Interviewer: We start with a 92-residue minibinder against an actinomycete 3-methyladenine DNA glycosylase.

Target: MVLAGGEPDRDYVETAGGVMLDPSTEKRKSTEWIRGLLESTAARPAHFGCFGMHEWAMVYRAEGVRHEQVPLRLSAAETARVVDENRVRCSHFDAFRFFTPAARPLNLLQPTREAQHDNEQPGCLHANMDLYKWAYKLSPLVASELVADAFALARDIRTLDMRASPYDLADLGYEPVRVETPEGRKQYAAAQRAFAERAAPLRAGLIAALGRLDGSS

Starting binder: DLEEAYREFRRAQRKAHRAFRDYFDFAVFDLDQAAKEFRKFLKAGRRFREELRQESRRNGRDPLEYFRDFYFSNEDDFDDDDDDDDFDDRFR

Modelled complex:
Amino acid sequence: MVLAGGEPDRDYVETAGGVMLDPSTEKRKSTEWIRGLLESTAARPAHFGCFGMHEWAMVYRAEGVRHEQVPLRLSAAETARVVDENRVRCSHFDAFRFFTPAARPLNLLQPTREAQHDNEQPGCLHANMDLYKWAYKLSPLVASELVADAFALARDIRTLDMRASPYDLADLGYEPVRVETPEGRKQYAAAQRAFAERAAPLRAGLIAALGRLDGSS
Amino acid sequence: DLEEAYREFRRAQRKAHRAFRDYFDFAVFDLDQAAKEFRKFLKAGRRFREELRQESRRNGRDPLEYFRDFYFSNEDDFDDDDDDDDFDDRFR
């Protein structure tokens, strides 16, 4: 039995009961998708102007907060003022989708999952944190050292993200990076640039590993 | 043996990923546990790659070609982790 139109797609195999996806085809599509994303990101210019505002946009004028057990550093009105007075420019859908409804129109971009290959850029902390996810999914292809470096990068990025957030994390041992101030924004931007520099060879290593899988590198 | 080393690697990999995901949840925040599971994962990965190299030599094959065949012929259920373990929610 074949699909409508009488001719099977090369991604399918024929059986007595119909067609089914070839498991190796699905894995190849996934690795090709990841490679395309990493290559597109590597080719795009880096942007360093988010200043951690994505976490603030997630509580902006919210009727409730996601982490009720952890207080905010500022009042709700002061928190909203910080967001109103700063550019919000998140390029990563997995952060943007958690913005409050009031914050979404403030973002200079409107990222979607479908446009990830068009929007992801090498200065984005979320994109650089994702390198651990890609290294994890590509194991055991990638060397342990690359996976370890991606893990350490993701850990260190999360630490900055938490410190720059509107949450008071002193009880967890985190001193804030006060992005509501010019000094805090400068500190954040410097750290973001350093993470992008650490991320670049890891991204290149993942691309090279994916190239070896399909014989193109 | 290569299949046993692979199963140990996959088990260690899943444990490390879960521990790392839990690191982002303030309620279960435990960096020491995440680091411990991650070290086990790296050790299992090195052991698996050594077994793979030995098996490729035993069969007279190029190690990269042997790995490629092994990788695409094995069932790999990394999509299930996305259903129960939403790493993509880490910034919420």

How does it sit?

Designer: Its first two helices cover target residues from Y132 to R158, including the S139–A143 loop. The third reaches the target's K27 and L213, and an acidic tail lies near R97 and M129. All structures and binding effects here are model predictions, and experiments could disagree. This design is our initial reference.

Interviewer: Binder F29 rests against target Y174. What is the predicted consequence of F29Y?

Designer: Unaltered binding. The tyrosine finds no steady partner, so the original contact probably matters little.

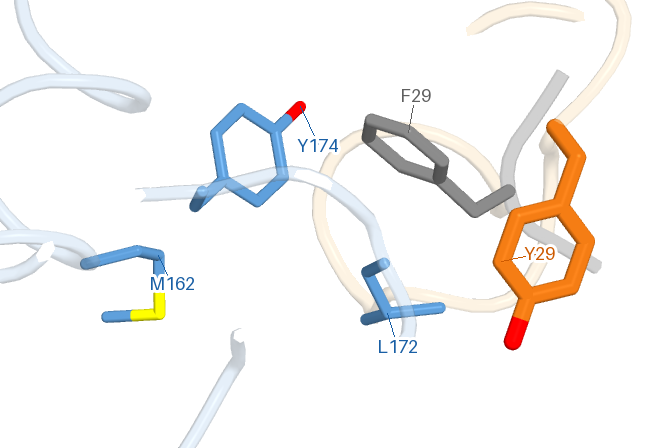
F29Y near target M162, L172 and Y174, with the old side chain gray, the new one orange and target residues blue. Throughout, dashed lines are the polar contacts of just the one model drawn; some don't hold up in repeat predictions, and the text doesn't count them.

Interviewer: Binder R49, in the second helix, touches target A143 and hydrogen-bonds to S144 and the V142 backbone. Would R49H strengthen binding?

Designer: No, predicted binding stays about the same. Histidine bonds to the target's P140 backbone instead, perhaps an even trade.

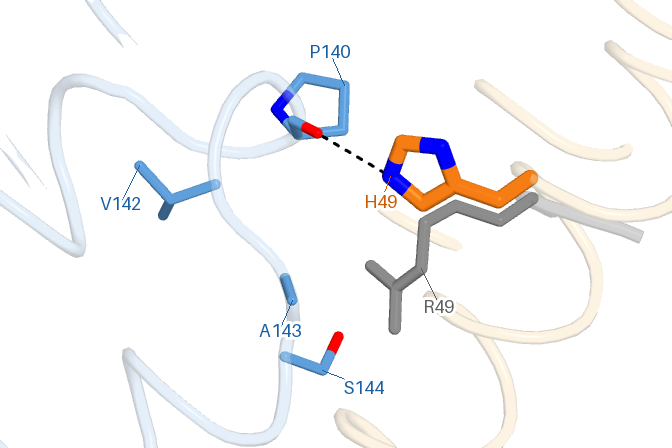
R49H with target P140, V142, A143 and S144.

Interviewer: In the tail, D88 forms a salt bridge with target K133 and a backbone hydrogen bond to R97, but sits near the acidic D94 and D130. With D88W alone, would binding remain the same?

Designer: Yes, in the model. The pose shifts, and tryptophan meets target M129 and hydrogen-bonds to D130. Relief from charge repulsion may offset the lost salt bridge.

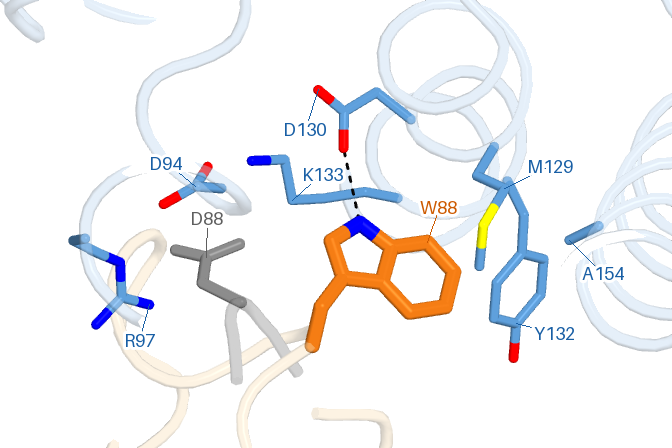
D88W with target residues including D94, R97, M129, D130 and K133.

Interviewer: Binder F91, also in the tail, lies against target H126, M129 and D161. Might F91A bind more poorly?

Designer: Yes, poorer binding is expected. Alanine only grazes target M58, and binder Y23 and F26 lose contacts too. A methyl group probably cannot fill the space the ring occupies.

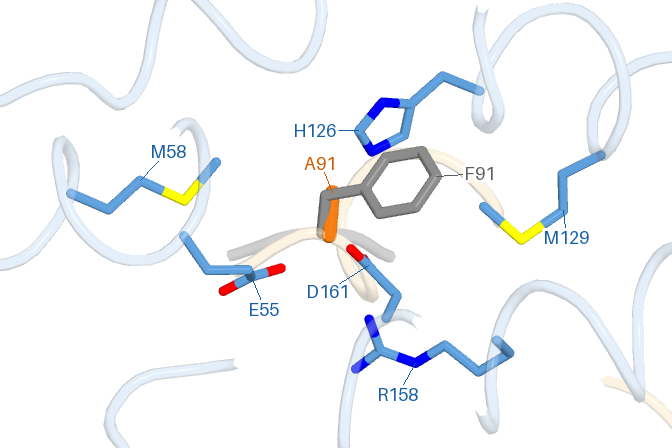
F91A with target residues including M58, H126, M129 and D161.

Interviewer: Is replacing that same ring through F91N enhancing, neutral or detrimental?

Designer: Detrimental to predicted affinity. The pose shifts and asparagine hydrogen-bonds to target R66, which apparently cannot make up for the ring's broad contact.

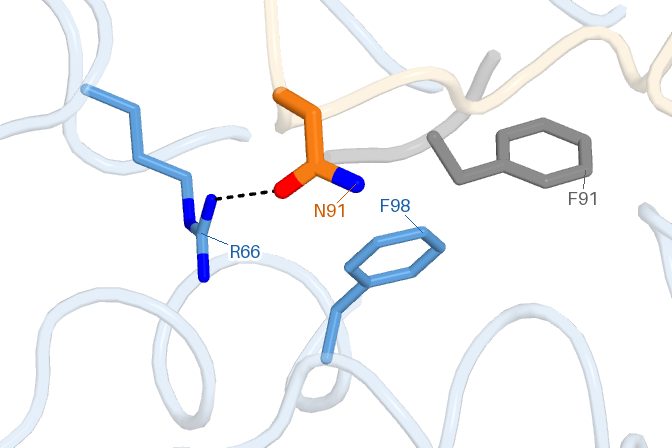
F91N near target R66 and F98, with the old binder overlaid on the new pose.

Interviewer: Binder D76, just past the third helix, forms a salt bridge with target K27. What does D76N do?

Designer: It leaves computed binding unaltered. The uncharged asparagine has no lasting target contact, suggesting the salt bridge is dispensable.

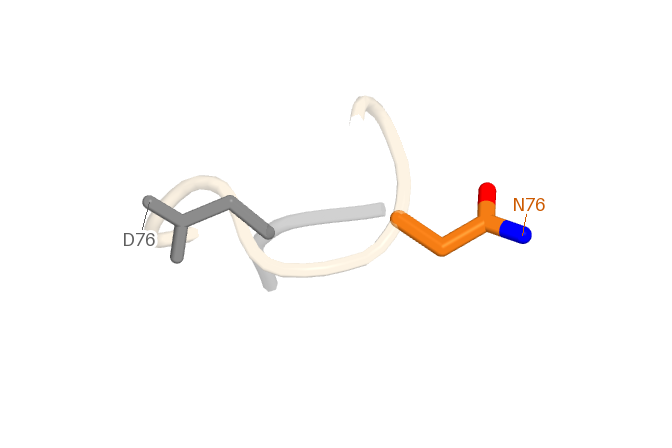
D76N, with the old binder overlaid on the new pose and no target residue close enough to draw.

Interviewer: Back to F91, beside target H126, M129 and D161. If the binder carried F91Y, would it bind more strongly?

Designer: No, about equally, the model says. In a shifted pose, tyrosine touches target D94, A95 and H126. Set beside alanine and asparagine, this suggests that a large ring is useful here in this reference.

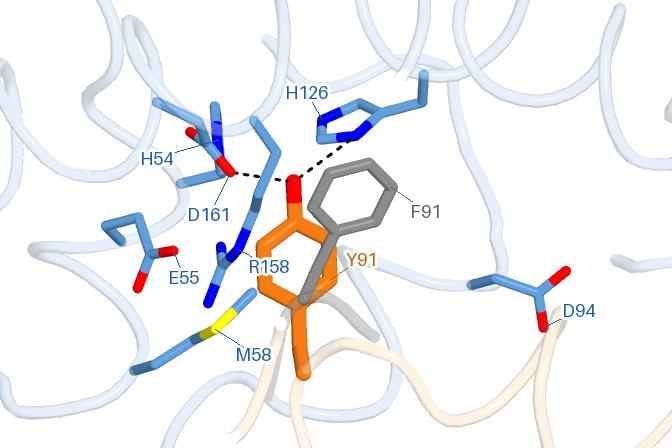
F91Y with target residues including D94, H126, R158 and D161.

Interviewer: If F29L were the only difference, replacing the ring next to target Y174, would binding hold steady?

Designer: Yes, it is predicted to. Like tyrosine, leucine makes no persistent contact, so this binder loop position looks tolerant.

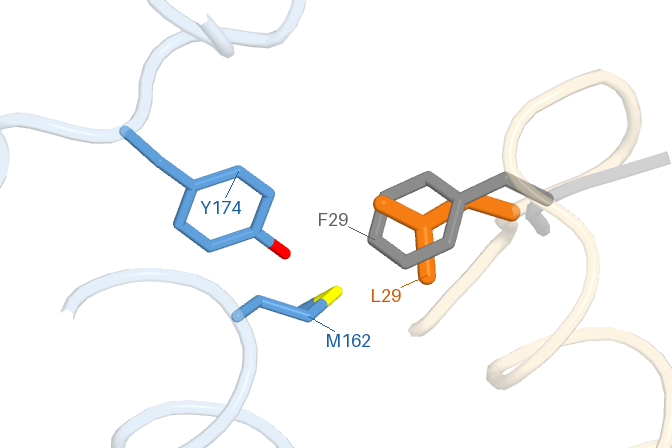
F29L near target M162 and Y174.

Interviewer: Q13, in the binder's first helix, touches target Y136 and hydrogen-bonds to its backbone. Might Q13M bind worse?

Designer: No, similar binding is expected. Methionine lies against target Y136 and S139, and that packing may replace the hydrogen bond.

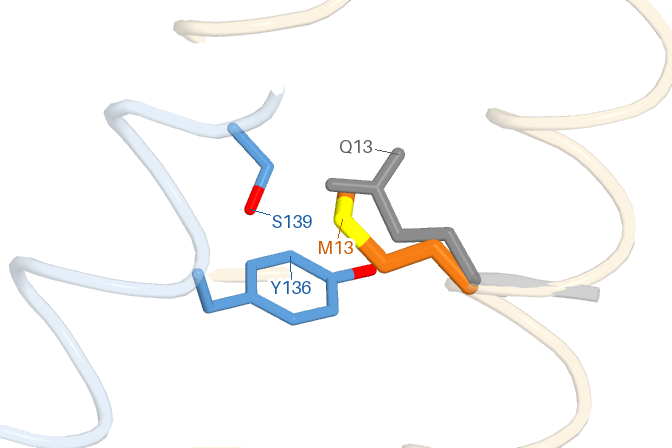
Q13M with target Y136 and S139.

Interviewer: The binder's terminal R92 touches target F98. How would you classify R92K?

Designer: Neutral in the predictions. Lysine keeps the F98 contact and adds target R66, including a backbone hydrogen bond. One long, positive side chain seems to serve as well as another.

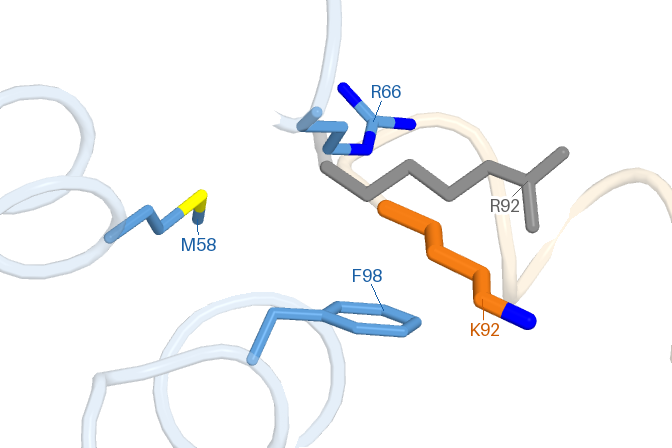
R92K with target M58, R66 and F98.

Interviewer: Binder R90 touches target M129 and pairs with the negative D130. Sum up the effect of R90N.

Designer: Modelled binding is unaltered. Asparagine stays against M129 and makes a backbone hydrogen bond to target R158. Here too, a salt bridge appears replaceable.

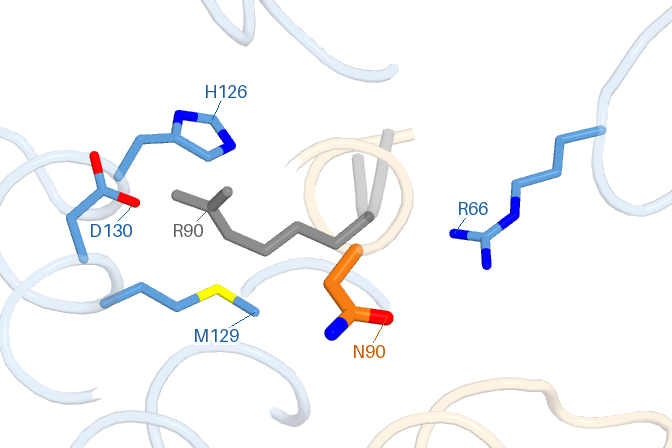
R90N with target R66, H126, M129 and D130.

Interviewer: F20, in the binder's first helix, contacts target Y132, F151, A154 and R155. Would F20M tighten binding?

Designer: No, the prediction stays about level. Methionine keeps Y132 and F151, while binder F24 picks up A154. A flexible hydrophobic chain seems sufficient against those aromatic rings.

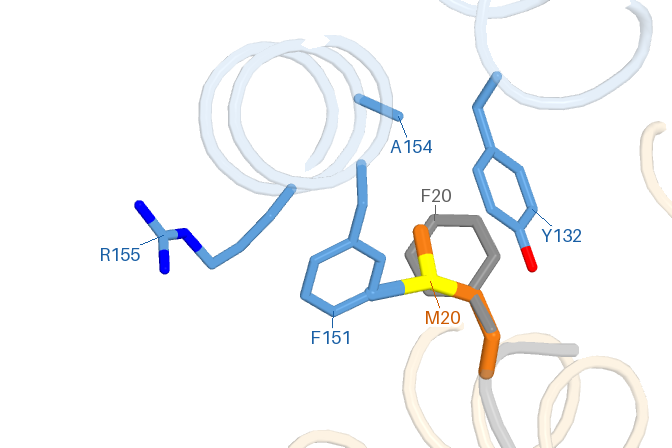
F20M with target Y132, F151, A154 and R155.

Interviewer: From the second helix, binder F38 meets target Y132, V147, A148 and F151. Would binding stay the same with F38S?

Designer: Yes, as computed. Serine only brushes A148, but the pose shifts, and binder Q13 and H17 gain hydrogen bonds to target S139 and Y132. Perhaps the room gained offsets the packing lost.

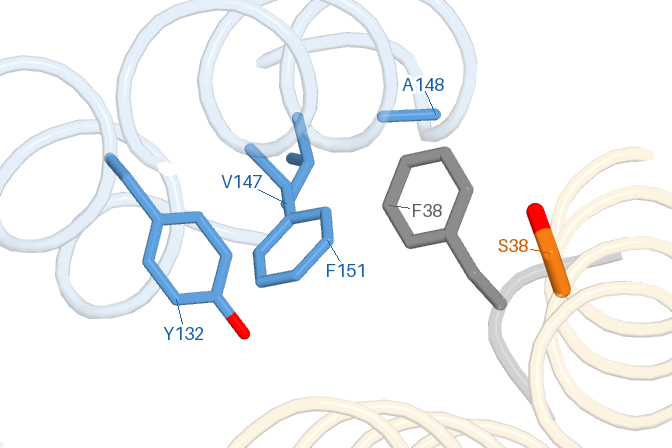
F38S with target Y132, V147, A148 and F151.

Interviewer: Might F38V, replacing the same ring on that largely hydrophobic patch, bind more poorly?

Designer: No, it is predicted to bind better, and this variant becomes the reference. Valine touches target F151, the pose shifts, and binder F41 gains target Y136. My inference is that a smaller residue lets the helix settle, while valine retains hydrophobic character that serine lacks.

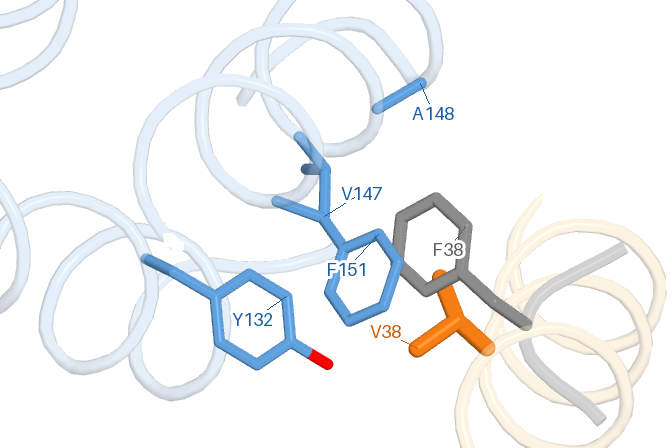
F38V with target Y132, V147, A148 and F151.

Interviewer: In this reference, binder D88 rests against target F98. Is D88A enhancing, neutral or detrimental?

Designer: Detrimental, the model says. Alanine still touches F98, but the pose moves, binder F87 loses F98, and binder R92 approaches the like-charged target R66. The contacts give no clear explanation, and the tolerated tryptophan belonged to a different reference.

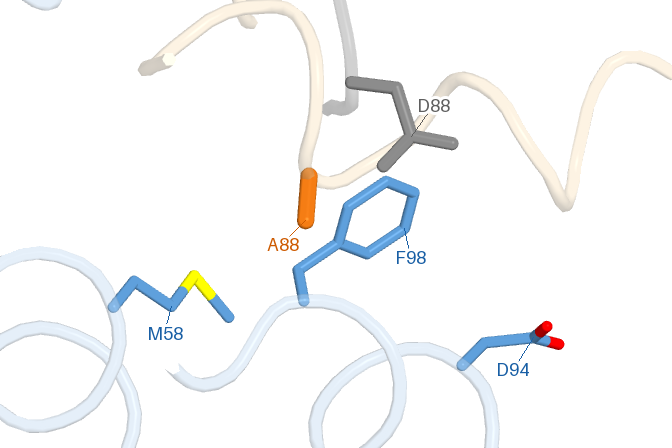
D88A near target M58, D94 and F98, with the old binder overlaid on the new pose.

Interviewer: G45, in the binder's second helix, has no regular contact with the target. What follows from G45L?

Designer: Greatly enhanced predicted binding, so it joins F38V in the reference. Leucine reaches target S139, P140 and S144. The pose shifts, binder Y71 gains target L141, and binder F26 makes a backbone hydrogen bond to target H67. Leucine probably fills a gap beside the target's loop, and it also suits a helix better than glycine does.

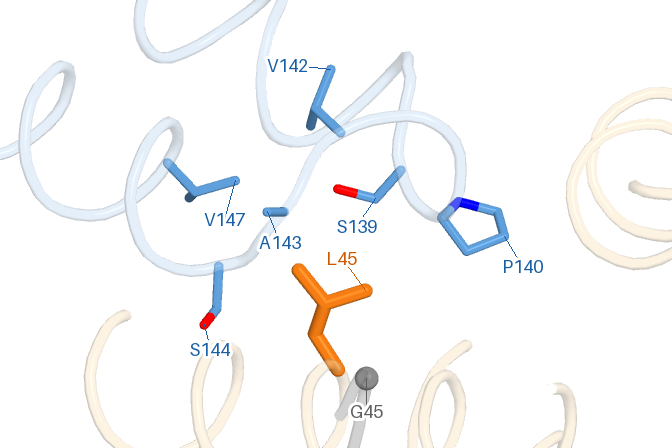
G45L with target S139, P140, V142, A143, S144 and V147.

Interviewer: Binder F91 now has no steady target partner. Would F91P make binding stronger?

Designer: No, expected binding is about the same. Proline makes no lasting contact either, though the pose shifts and binder F26 loses its bond to target H67. The ring seems to matter only while it engages the target.

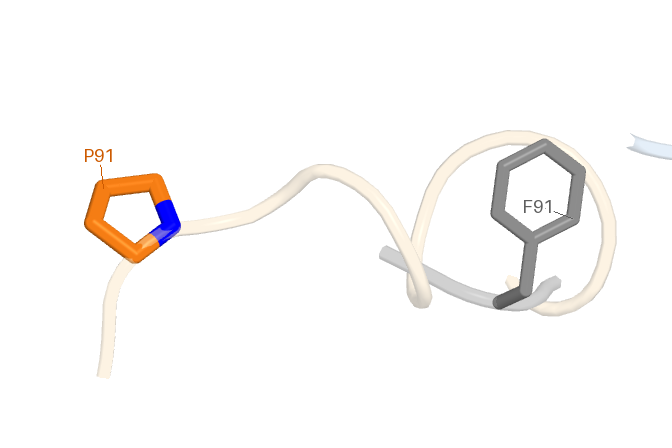
F91P, with the old binder overlaid on the new pose and no target residue close enough to draw.

Interviewer: Which design comes out best overall?

Designer: F38V/G45L, predicted to bind far better than the start, with a confidently modelled interface.

Final binder: DLEEAYREFRRAQRKAHRAFRDYFDFAVFDLDQAAKEVRKFLKALRRFREELRQESRRNGRDPLEYFRDFYFSNEDDFDDDDDDDDFDDRFR

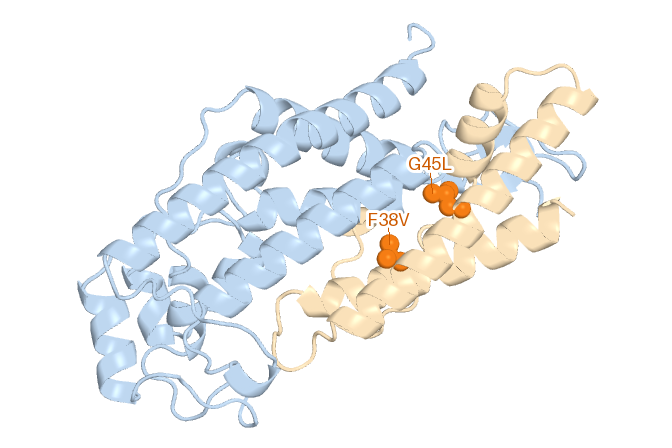
The final complex, with the target pale blue, the binder pale orange and the substituted side chains as orange spheres.

Interviewer: What does this target want from a binder?

Designer: The predictions favor a close hydrophobic fit along the binder's second helix. That means a compact nonpolar residue at 38, against target Y132 and F151, and a larger one such as leucine at 45, against S139, P140 and S144. Binder F41, L42 and F48 extend that surface, F9 and F20 support it from the first helix, and Y71 and F72 cover the region around target K27. Of those supporting positions only 20 is varied, and it accepts methionine.

The predictions argue against leaving glycine at 45, choosing a bulky ring or serine over valine at 38, or shrinking 91 while it lies against the target. They also disfavor alanine at 88 alongside V38. Individual salt bridges and hydrogen bonds around this core mostly look exchangeable, so side-chain fit comes first.